Interviewer: What are we starting from?

Designer: An antibody Fv against a ubiquitin-like domain-containing protein from Microbotryomycetes. Structures and binding changes alike are computed, with no measurement to confirm them.

Interviewer: Here is the target: MQIKIKTLTGKEVSPLSALGLLSDDAAASSSTLPHSLIEMDVEPSHTTQKIKEQLEEKEGIPPAQQRLIYLGKNMPEDKTVTELKVEAGSTIHLVLSLRGGRSC

And the starting design: VH: EVQLVESGGGLVQPGGSLRLSCAASGFTFSSYLMSWVRQAPGKGLEWVANIFPVEGLTYYLDSLKGRFTISRDNAKNSLYLQMNSLRAEDTAVYYCARGLGRFKRELDPWGQGTLVTVSS VL: DIQMTQSPSSLSASVGDRVTITCRASQGIRKYLAWYQQKPGKAPKLLLYAASTLQSGVPSRFSGSGSGTDFTLTISSLQPEDFATYYCQQYYGLLLTFGQGTKVEIK

Structure prediction before any mutation:
Amino acid sequence: MQIKIKTLTGKEVSPLSALGLLSDDAAASSSTLPHSLIEMDVEPSHTTQKIKEQLEEKEGIPPAQQRLIYLGKNMPEDKTVTELKVEAGSTIHLVLSLRGGRSC
Amino acid sequence: EVQLVESGGGLVQPGGSLRLSCAASGFTFSSYLMSWVRQAPGKGLEWVANIFPVEGLTYYLDSLKGRFTISRDNAKNSLYLQMNSLRAEDTAVYYCARGLGRFKRELDPWGQGTLVTVSS
Amino acid sequence: DIQMTQSPSSLSASVGDRVTITCRASQGIRKYLAWYQQKPGKAPKLLLYAASTLQSGVPSRFSGSGSGTDFTLTISSLQPEDFATYYCQQYYGLLLTFGQGTKVEIK
Repeated sequence: MQIKIKTLTGKEVSPLSALGLLSDDAAASSSTLPHSLIEMDVEPSHTTQKIKEQLEEKEGIPPAQQRLIYLGKNMPEDKTVTELKVEAGSTIHLVLSLRGGRSC
Repeated sequence: EVQLVESGGGLVQPGGSLRLSCAASGFTFSSYLMSWVRQAPGKGLEWVANIFPVEGLTYYLDSLKGRFTISRDNAKNSLYLQMNSLRAEDTAVYYCARGLGRFKRELDPWGQGTLVTVSS
Repeated sequence: DIQMTQSPSSLSASVGDRVTITCRASQGIRKYLAWYQQKPGKAPKLLLYAASTLQSGVPSRFSGSGSGTDFTLTISSLQPEDFATYYCQQYYGLLLTFGQGTKVEIK
């Protein structure tokens, strides 16, 4: 299935984004900045960690630098696409970390 | 042919300000990470700042944060470095460099550099 | 902050020599390491990235190896145009750092 990864800045990580109030349509409208949008093919059995590894291969960002957010919540690394209820065409938000590891 | 041409260097007194420019051509400027790297006379390379093609996404060498501001104008294919509160240790050749992609931080090509001299 | 330490700081070599330069990271950077060549009065040029991948147009006598913290640049048979200063750079973090450089001089 195809999903969309949208890169967020500190400015774009607002209370509305944190609460998951940005819809896929709203995210598509805000993607007048096409360079912040990354399209990926994933399988229902793929974990968040596998998505991060695919994103590394595509864009050159180490998984430790990636924080993935879906519907305003962090995506746990060991949860699958199915467990997180990610659907085709869903938008996942990427926030970049300055350091490797879990700290921001 | 991909080209990066820096300008705006010169002599400035301590505490002064300068704005460096980098004119880009031969590639889709708006799709690439851009970087400033400096080299003091007779010294090694020191990374200054990166700007991603994603709005508002910038990173700086910690010691320069608050004094230096990287920016870009995609309509003008131009990269900028605003340098404030300049100090003698900021004396260097300043290079503009392009990342290999929108998030790829390997740098190729580099401009010719512009010299900034901070002296009384 | 990830510090990069190169060794040696300088070396003298003859045309045809095998030259080895090392670079050590203060923490694991996986394969997020690039090598640059800089000739006097010129801008740096990217030689290798991802520790071992040659940039387009770079001669095959240049090779790289390593992962994690310890990395090596090798020139298998030094040519006259290879006398330059070489820098490693980590790009694992979003804050980049260079090694202090290694000057390769004619013997």

How does it sit?

Designer: Numbering runs sequentially along each chain; H: and L: mark the binder's heavy and light chains, and unprefixed residues are the target's. In CDR-H3, H:R102 forms a salt bridge with helical E59, H:K104 leans on E59, and H:F103 lies against T7, E59, I61 and L96. CDR-H2 reaches T7, S36 and L98. L:R30 and L:Y32 engage E56, while CDR-L3 covers P62 and L96. This is our first reference.

Interviewer: Is L:R30L/L:L95K predicted to favour binding or disfavour it?

Designer: Disfavour it. Leucine cannot keep the CDR-L1 salt bridge to E56, and L:K95 finds no lasting partner where leucine grazed L98. L:L94 also leaves L96. Either edit could be responsible.

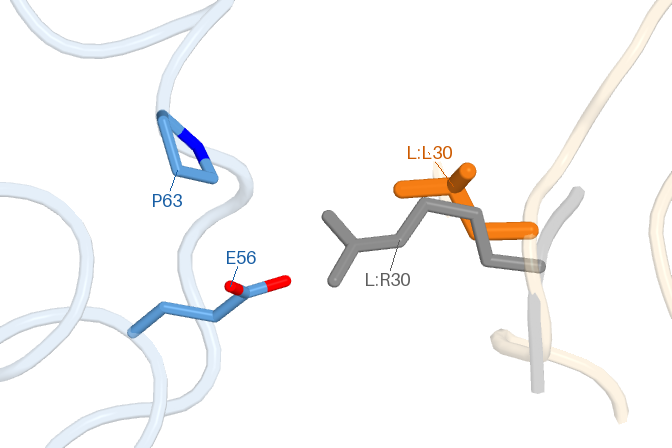
L:R30L near target E56 and P63, with the old side chain gray, the new one orange and target residues blue. Only one of the repeated predictions is pictured each time, with dashes for its possible hydrogen bonds; a bond that most other predictions lack is treated as absent in the text.

Interviewer: My colleague expects H:Y59Q/L:Y92R to bind more poorly than the reference. Do the predictions agree?

Designer: Yes, much more poorly, with no reliable placement on the target. The tyrosines rested on L98 and P62, nonpolar surfaces that probably suit rings better than flexible polar side chains.

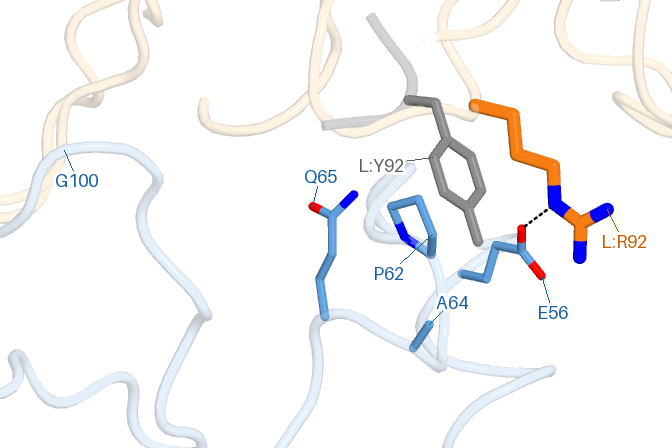
L:Y92R with target E56, P62 and Q65.

Interviewer: Tell me plainly, does H:F103M/L:G93S help or harm predicted binding?

Designer: It helps, and this mutant becomes the reference. Methionine keeps T7, E59 and I61, exchanging L96 for the target's L94. H:R102 gains I38, H:R105 hydrogen-bonds to the G60 backbone, and L:L95 settles against L98. A flexible side chain may let CDR-H3 seat better, although L:S93, skimming Q65 as glycine did, could contribute.

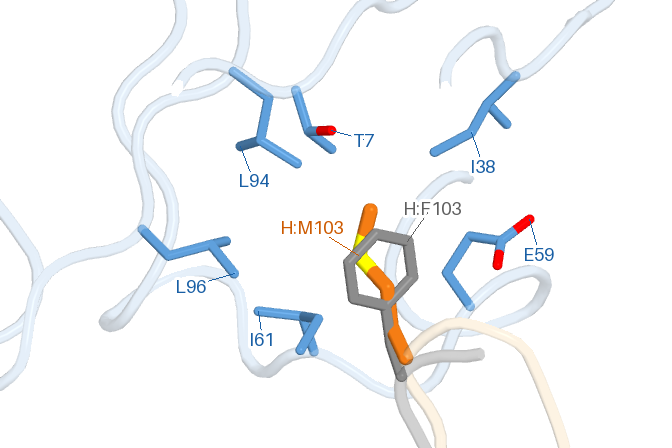
H:F103M among target T7, E59, I61, L94 and L96.

Interviewer: Does H:F52I/L:L94Y favour modelled binding or disfavour it?

Designer: Strongly disfavours it. Both original residues touched L96, and neither replacement does. The tyrosine reaches L98 and the R99 backbone, but the pose shifts and L:L95 loses L98. Uncovering hydrophobic L96 is a plausible cost.

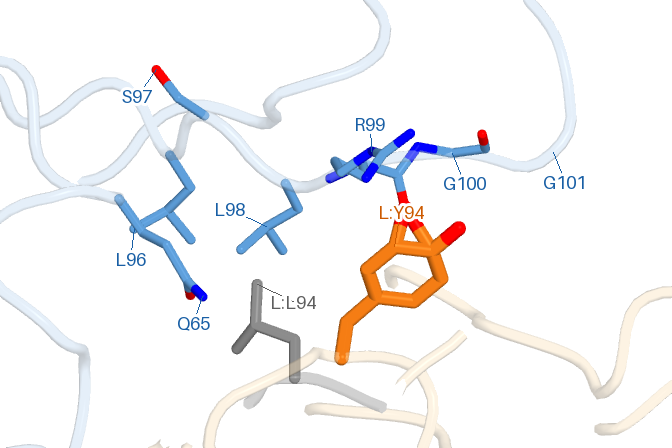
L:L94Y beside target L96, L98 and R99.

Interviewer: Is H:L57I/H:R102A expected to bind worse than the reference?

Designer: Far worse, and no dependable pose emerges. H:L57 only brushed the target, whereas H:R102 supplied the E59 salt bridge, packing on I38 and a hydrogen bond to the L37 backbone. Alanine offers none of that, making it the likelier culprit.

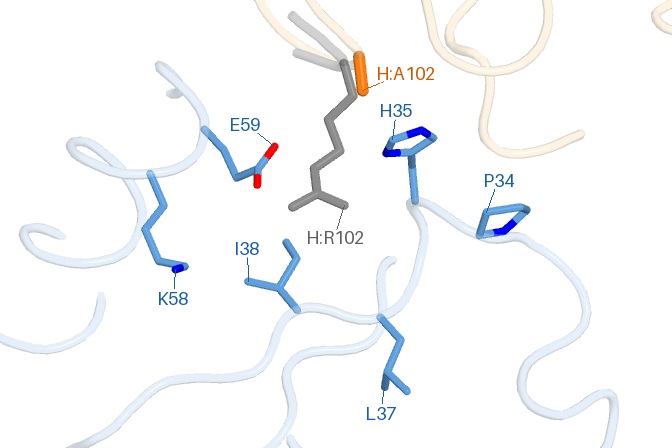
H:R102A with target L37, I38 and E59.

Interviewer: Is H:G56N/H:R102N predicted to help or harm?

Designer: To harm, greatly. H:N102 hydrogen-bonds to the H35 backbone but gives up I38 and E59, presumably being too short and uncharged. H:N56, like the glycine, makes no lasting contact.

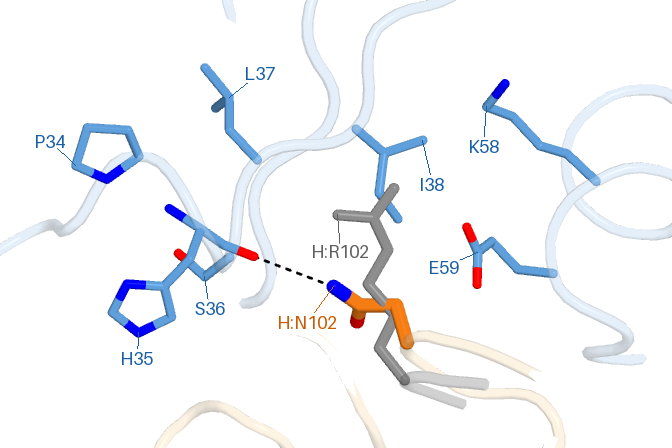
H:R102N near target H35, I38 and E59.

Interviewer: Which way do the predictions go for H:F52L/L:Y32N?

Designer: Heavily against it, leaving the pose uncertain. H:F52 covered L96, while L:Y32 hydrogen-bonded to E56 and lay against P62. The smaller replacements may fall short, but their effects are inseparable.

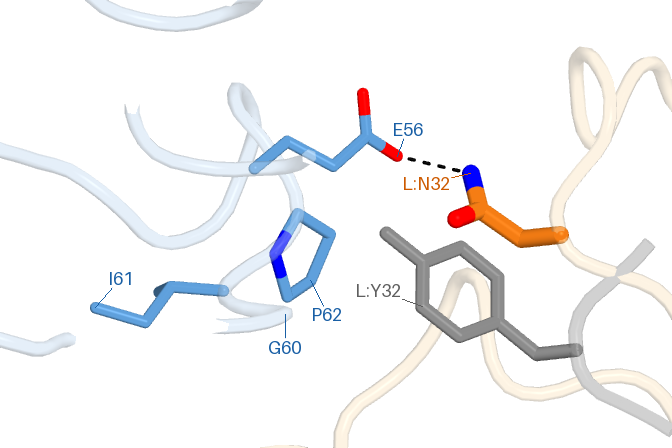
L:Y32N with target E56 and P62.

Interviewer: My colleague suspects L:Y32Q/L:L95V weakens binding. What is your opinion?

Designer: The prediction agrees, by a wide margin, and yields no trustworthy pose. Glutamine can hydrogen-bond but has no ring for P62, and valine may not reach L98 as leucine did.

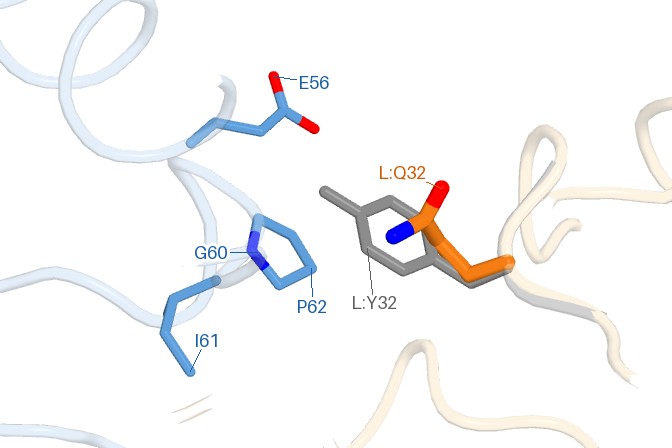
L:Y32Q laid onto the earlier pose, beside target E56 and P62.

Interviewer: Put plainly, does H:L57V/L:Y32V help or harm?

Designer: It harms predicted binding. The binder sits differently, with H:V57 against L98 rather than skirting L8, T9 and L96. L:V32 hardly reaches E56, losing the hydrogen bond and P62, which again suggests the tyrosine matters.

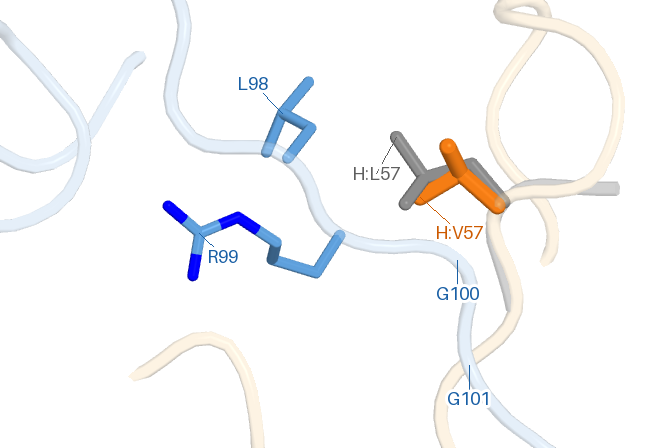
H:L57V near target L98 and R99, with the old binder laid onto the new pose.

Interviewer: Is H:S30Q/H:R102S computed to favour binding?

Designer: It disfavours it sharply. H:S102 hydrogen-bonds to E59, but that apparently cannot replace arginine's charge and its reach to L37 and I38. In CDR-H1, glutamine grazes H35 just as serine did.

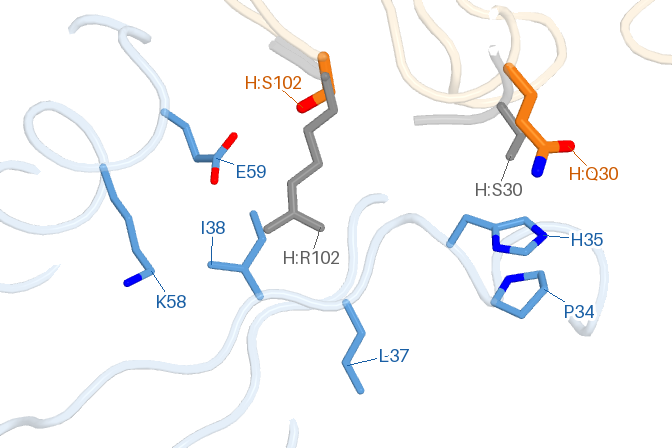
H:R102S and H:S30Q with target H35, I38 and E59.

Interviewer: Would H:P53Y/L:R30N bind more poorly than the reference?

Designer: No, it is predicted to bind more strongly and becomes the reference. In CDR-H2, proline contacted H35; tyrosine instead lies across T7, S36 and I38, hydrogen-bonding to T7 and the S36 backbone. That probably outweighs the losses: H:R102 releases L37, H:M103 leaves T7, and L:N30 drops the E56 salt bridge, which therefore looks dispensable here.

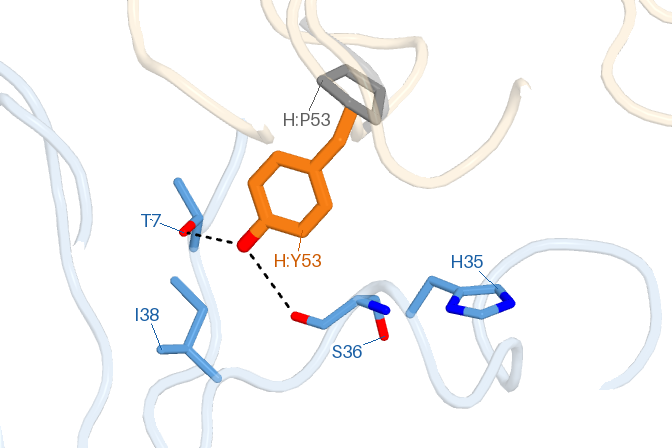
H:P53Y with target T7, H35, S36 and I38.

Interviewer: Does H:Y53H/L:Q27Y help or harm in the model?

Designer: Harms. The shorter histidine only skims S36, losing both hydrogen bonds and the packing. L:Y27 finds S103 in the target's tail, where glutamine had no partner, but seemingly cannot compensate.

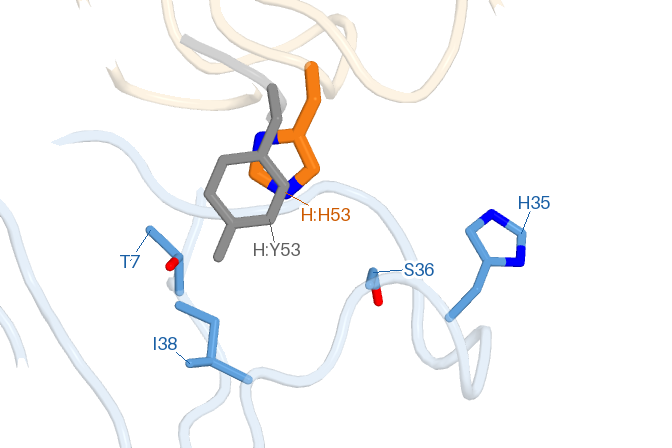
H:Y53H near target T7, S36 and I38.

Interviewer: Is H:Y53L/H:K104A favourable or unfavourable for predicted binding?

Designer: Very unfavourable. H:L53 rests on H35, lacking the hydroxyl and reach that served T7, S36 and I38. H:A104 nearly loses E59, which lysine lay against. Both losses probably count.

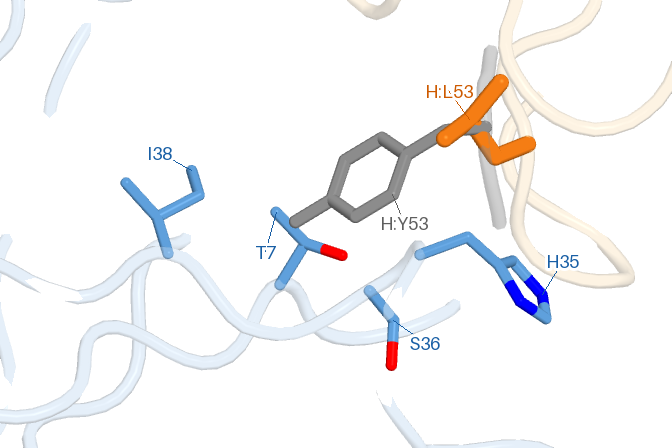
H:Y53L with target T7, H35, S36 and I38.

Interviewer: My colleague thinks H:S30T/H:M103F binds less well than the reference. Is that the prediction?

Designer: Yes, far less well. Phenylalanine adds I38 and L96 to methionine's E59 and I61, yet H:R105 loses its bond to G60. The rigid ring may unsettle the loop despite touching more. H:T30 still only brushes H35, though it cannot be excluded.

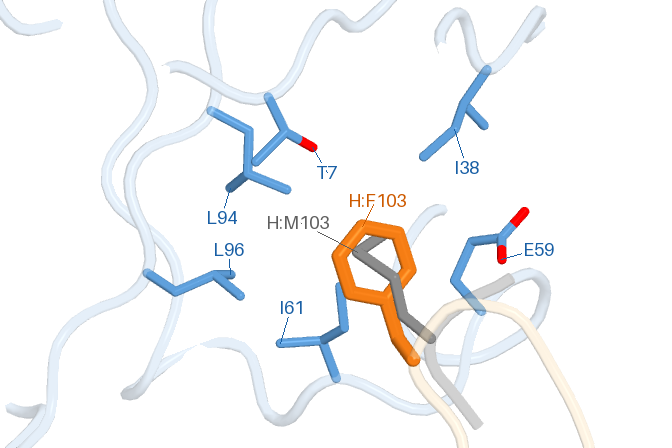
H:M103F among target I38, E59, I61 and L96.

Interviewer: Plainly, does H:L57I/H:R102D help or harm?

Designer: It severely harms predicted binding, and no credible pose remains. H:L57 was marginal. Aspartate might relieve arginine's closeness to positive K58, but it would bring a negative charge toward E59 in place of the salt bridge.

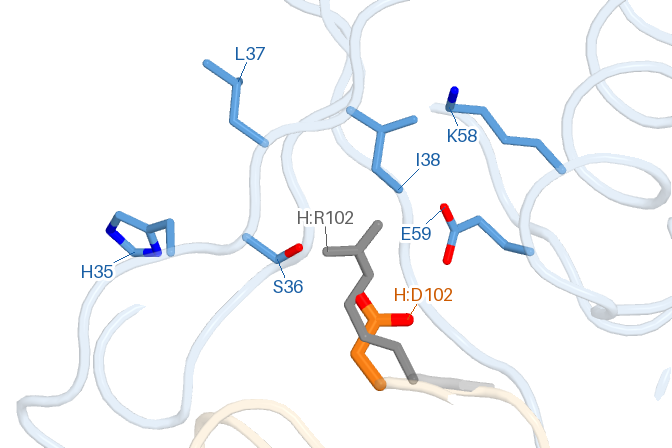
H:R102D near target I38, K58 and E59.

Interviewer: Do the predictions favour H:G56R/H:K104R?

Designer: They disfavour it. H:R104 lies against E59 as lysine did, and H:R56 adds only glancing contact with S29 and S30 beyond T9. The contacts do not explain the decline.

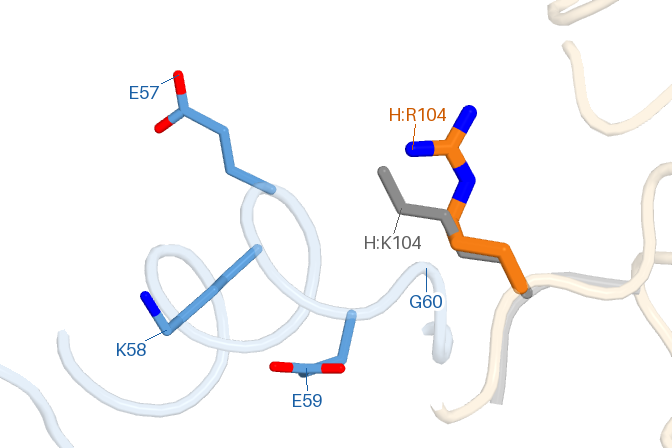
H:K104R beside target E57 to G60.

Interviewer: Is H:S31L/H:R105L expected to bind worse than the reference?

Designer: Much worse, with no convincing pose. H:S31 had no regular partner, but H:R105 hydrogen-bonded to the G60 backbone just past the helix. Leucine's side chain cannot donate that bond, a possible cause.

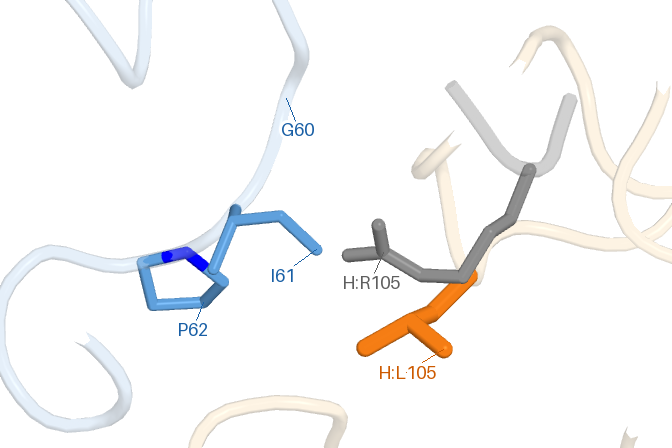
H:R105L with target G60, I61 and P62.

Interviewer: Does H:R105W/L:Y32T help or harm modelled binding?

Designer: Harms it badly, and the placement is again unresolved. Tryptophan is poorly shaped to mimic arginine at G60, and threonine is probably too short to span E56 and P62.

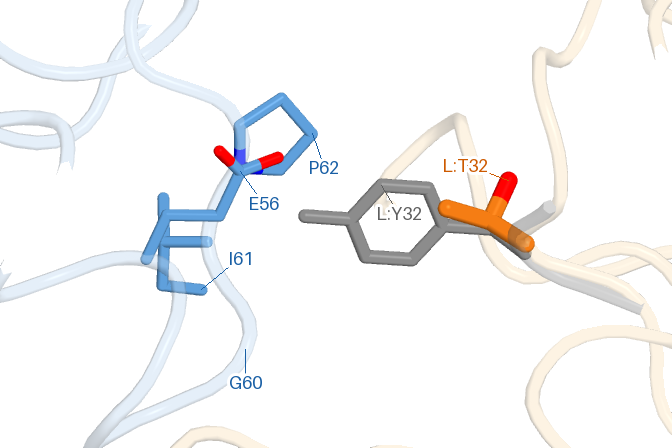
L:Y32T laid onto the earlier pose, near target E56 and P62.

Interviewer: Which design comes out best overall?

Designer: The one carrying H:F103M/L:G93S and H:P53Y/L:R30N, with a confidently modelled interface and far better predicted binding than the start: VH: EVQLVESGGGLVQPGGSLRLSCAASGFTFSSYLMSWVRQAPGKGLEWVANIFYVEGLTYYLDSLKGRFTISRDNAKNSLYLQMNSLRAEDTAVYYCARGLGRMKRELDPWGQGTLVTVSS VL: DIQMTQSPSSLSASVGDRVTITCRASQGINKYLAWYQQKPGKAPKLLLYAASTLQSGVPSRFSGSGSGTDFTLTISSLQPEDFATYYCQQYYSLLLTFGQGTKVEIK

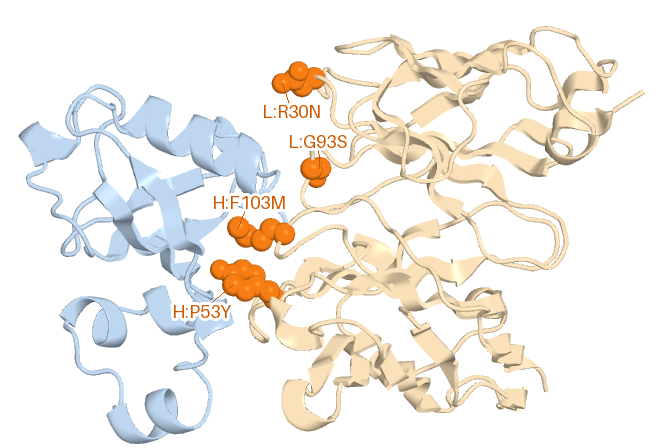
The whole final complex, target pale blue and binder pale orange, with side chains that differ from the start as orange spheres.

Interviewer: What does this target want from a binder?

Designer: Edits came in pairs, so individual roles are inferred. The predictions favour a CDR-H3 gathered around E59: arginine at H:102 for the salt bridge and I38, flexible methionine at H:103 against I61, lysine at H:104, and arginine at H:105 for the G60 backbone. They favour tyrosines at H:53 and L:32, combining ring packing with hydrogen bonds to T7 and S36 on one side and E56 on the other. Nonpolar L96, L98 and P62 suit cover from H:F52, H:Y59, L:Y92, L:L94 and L:L95. They disfavour short or acidic residues at H:102, phenylalanine at H:103, smaller replacements for those tyrosines, and trading central contacts for peripheral ones.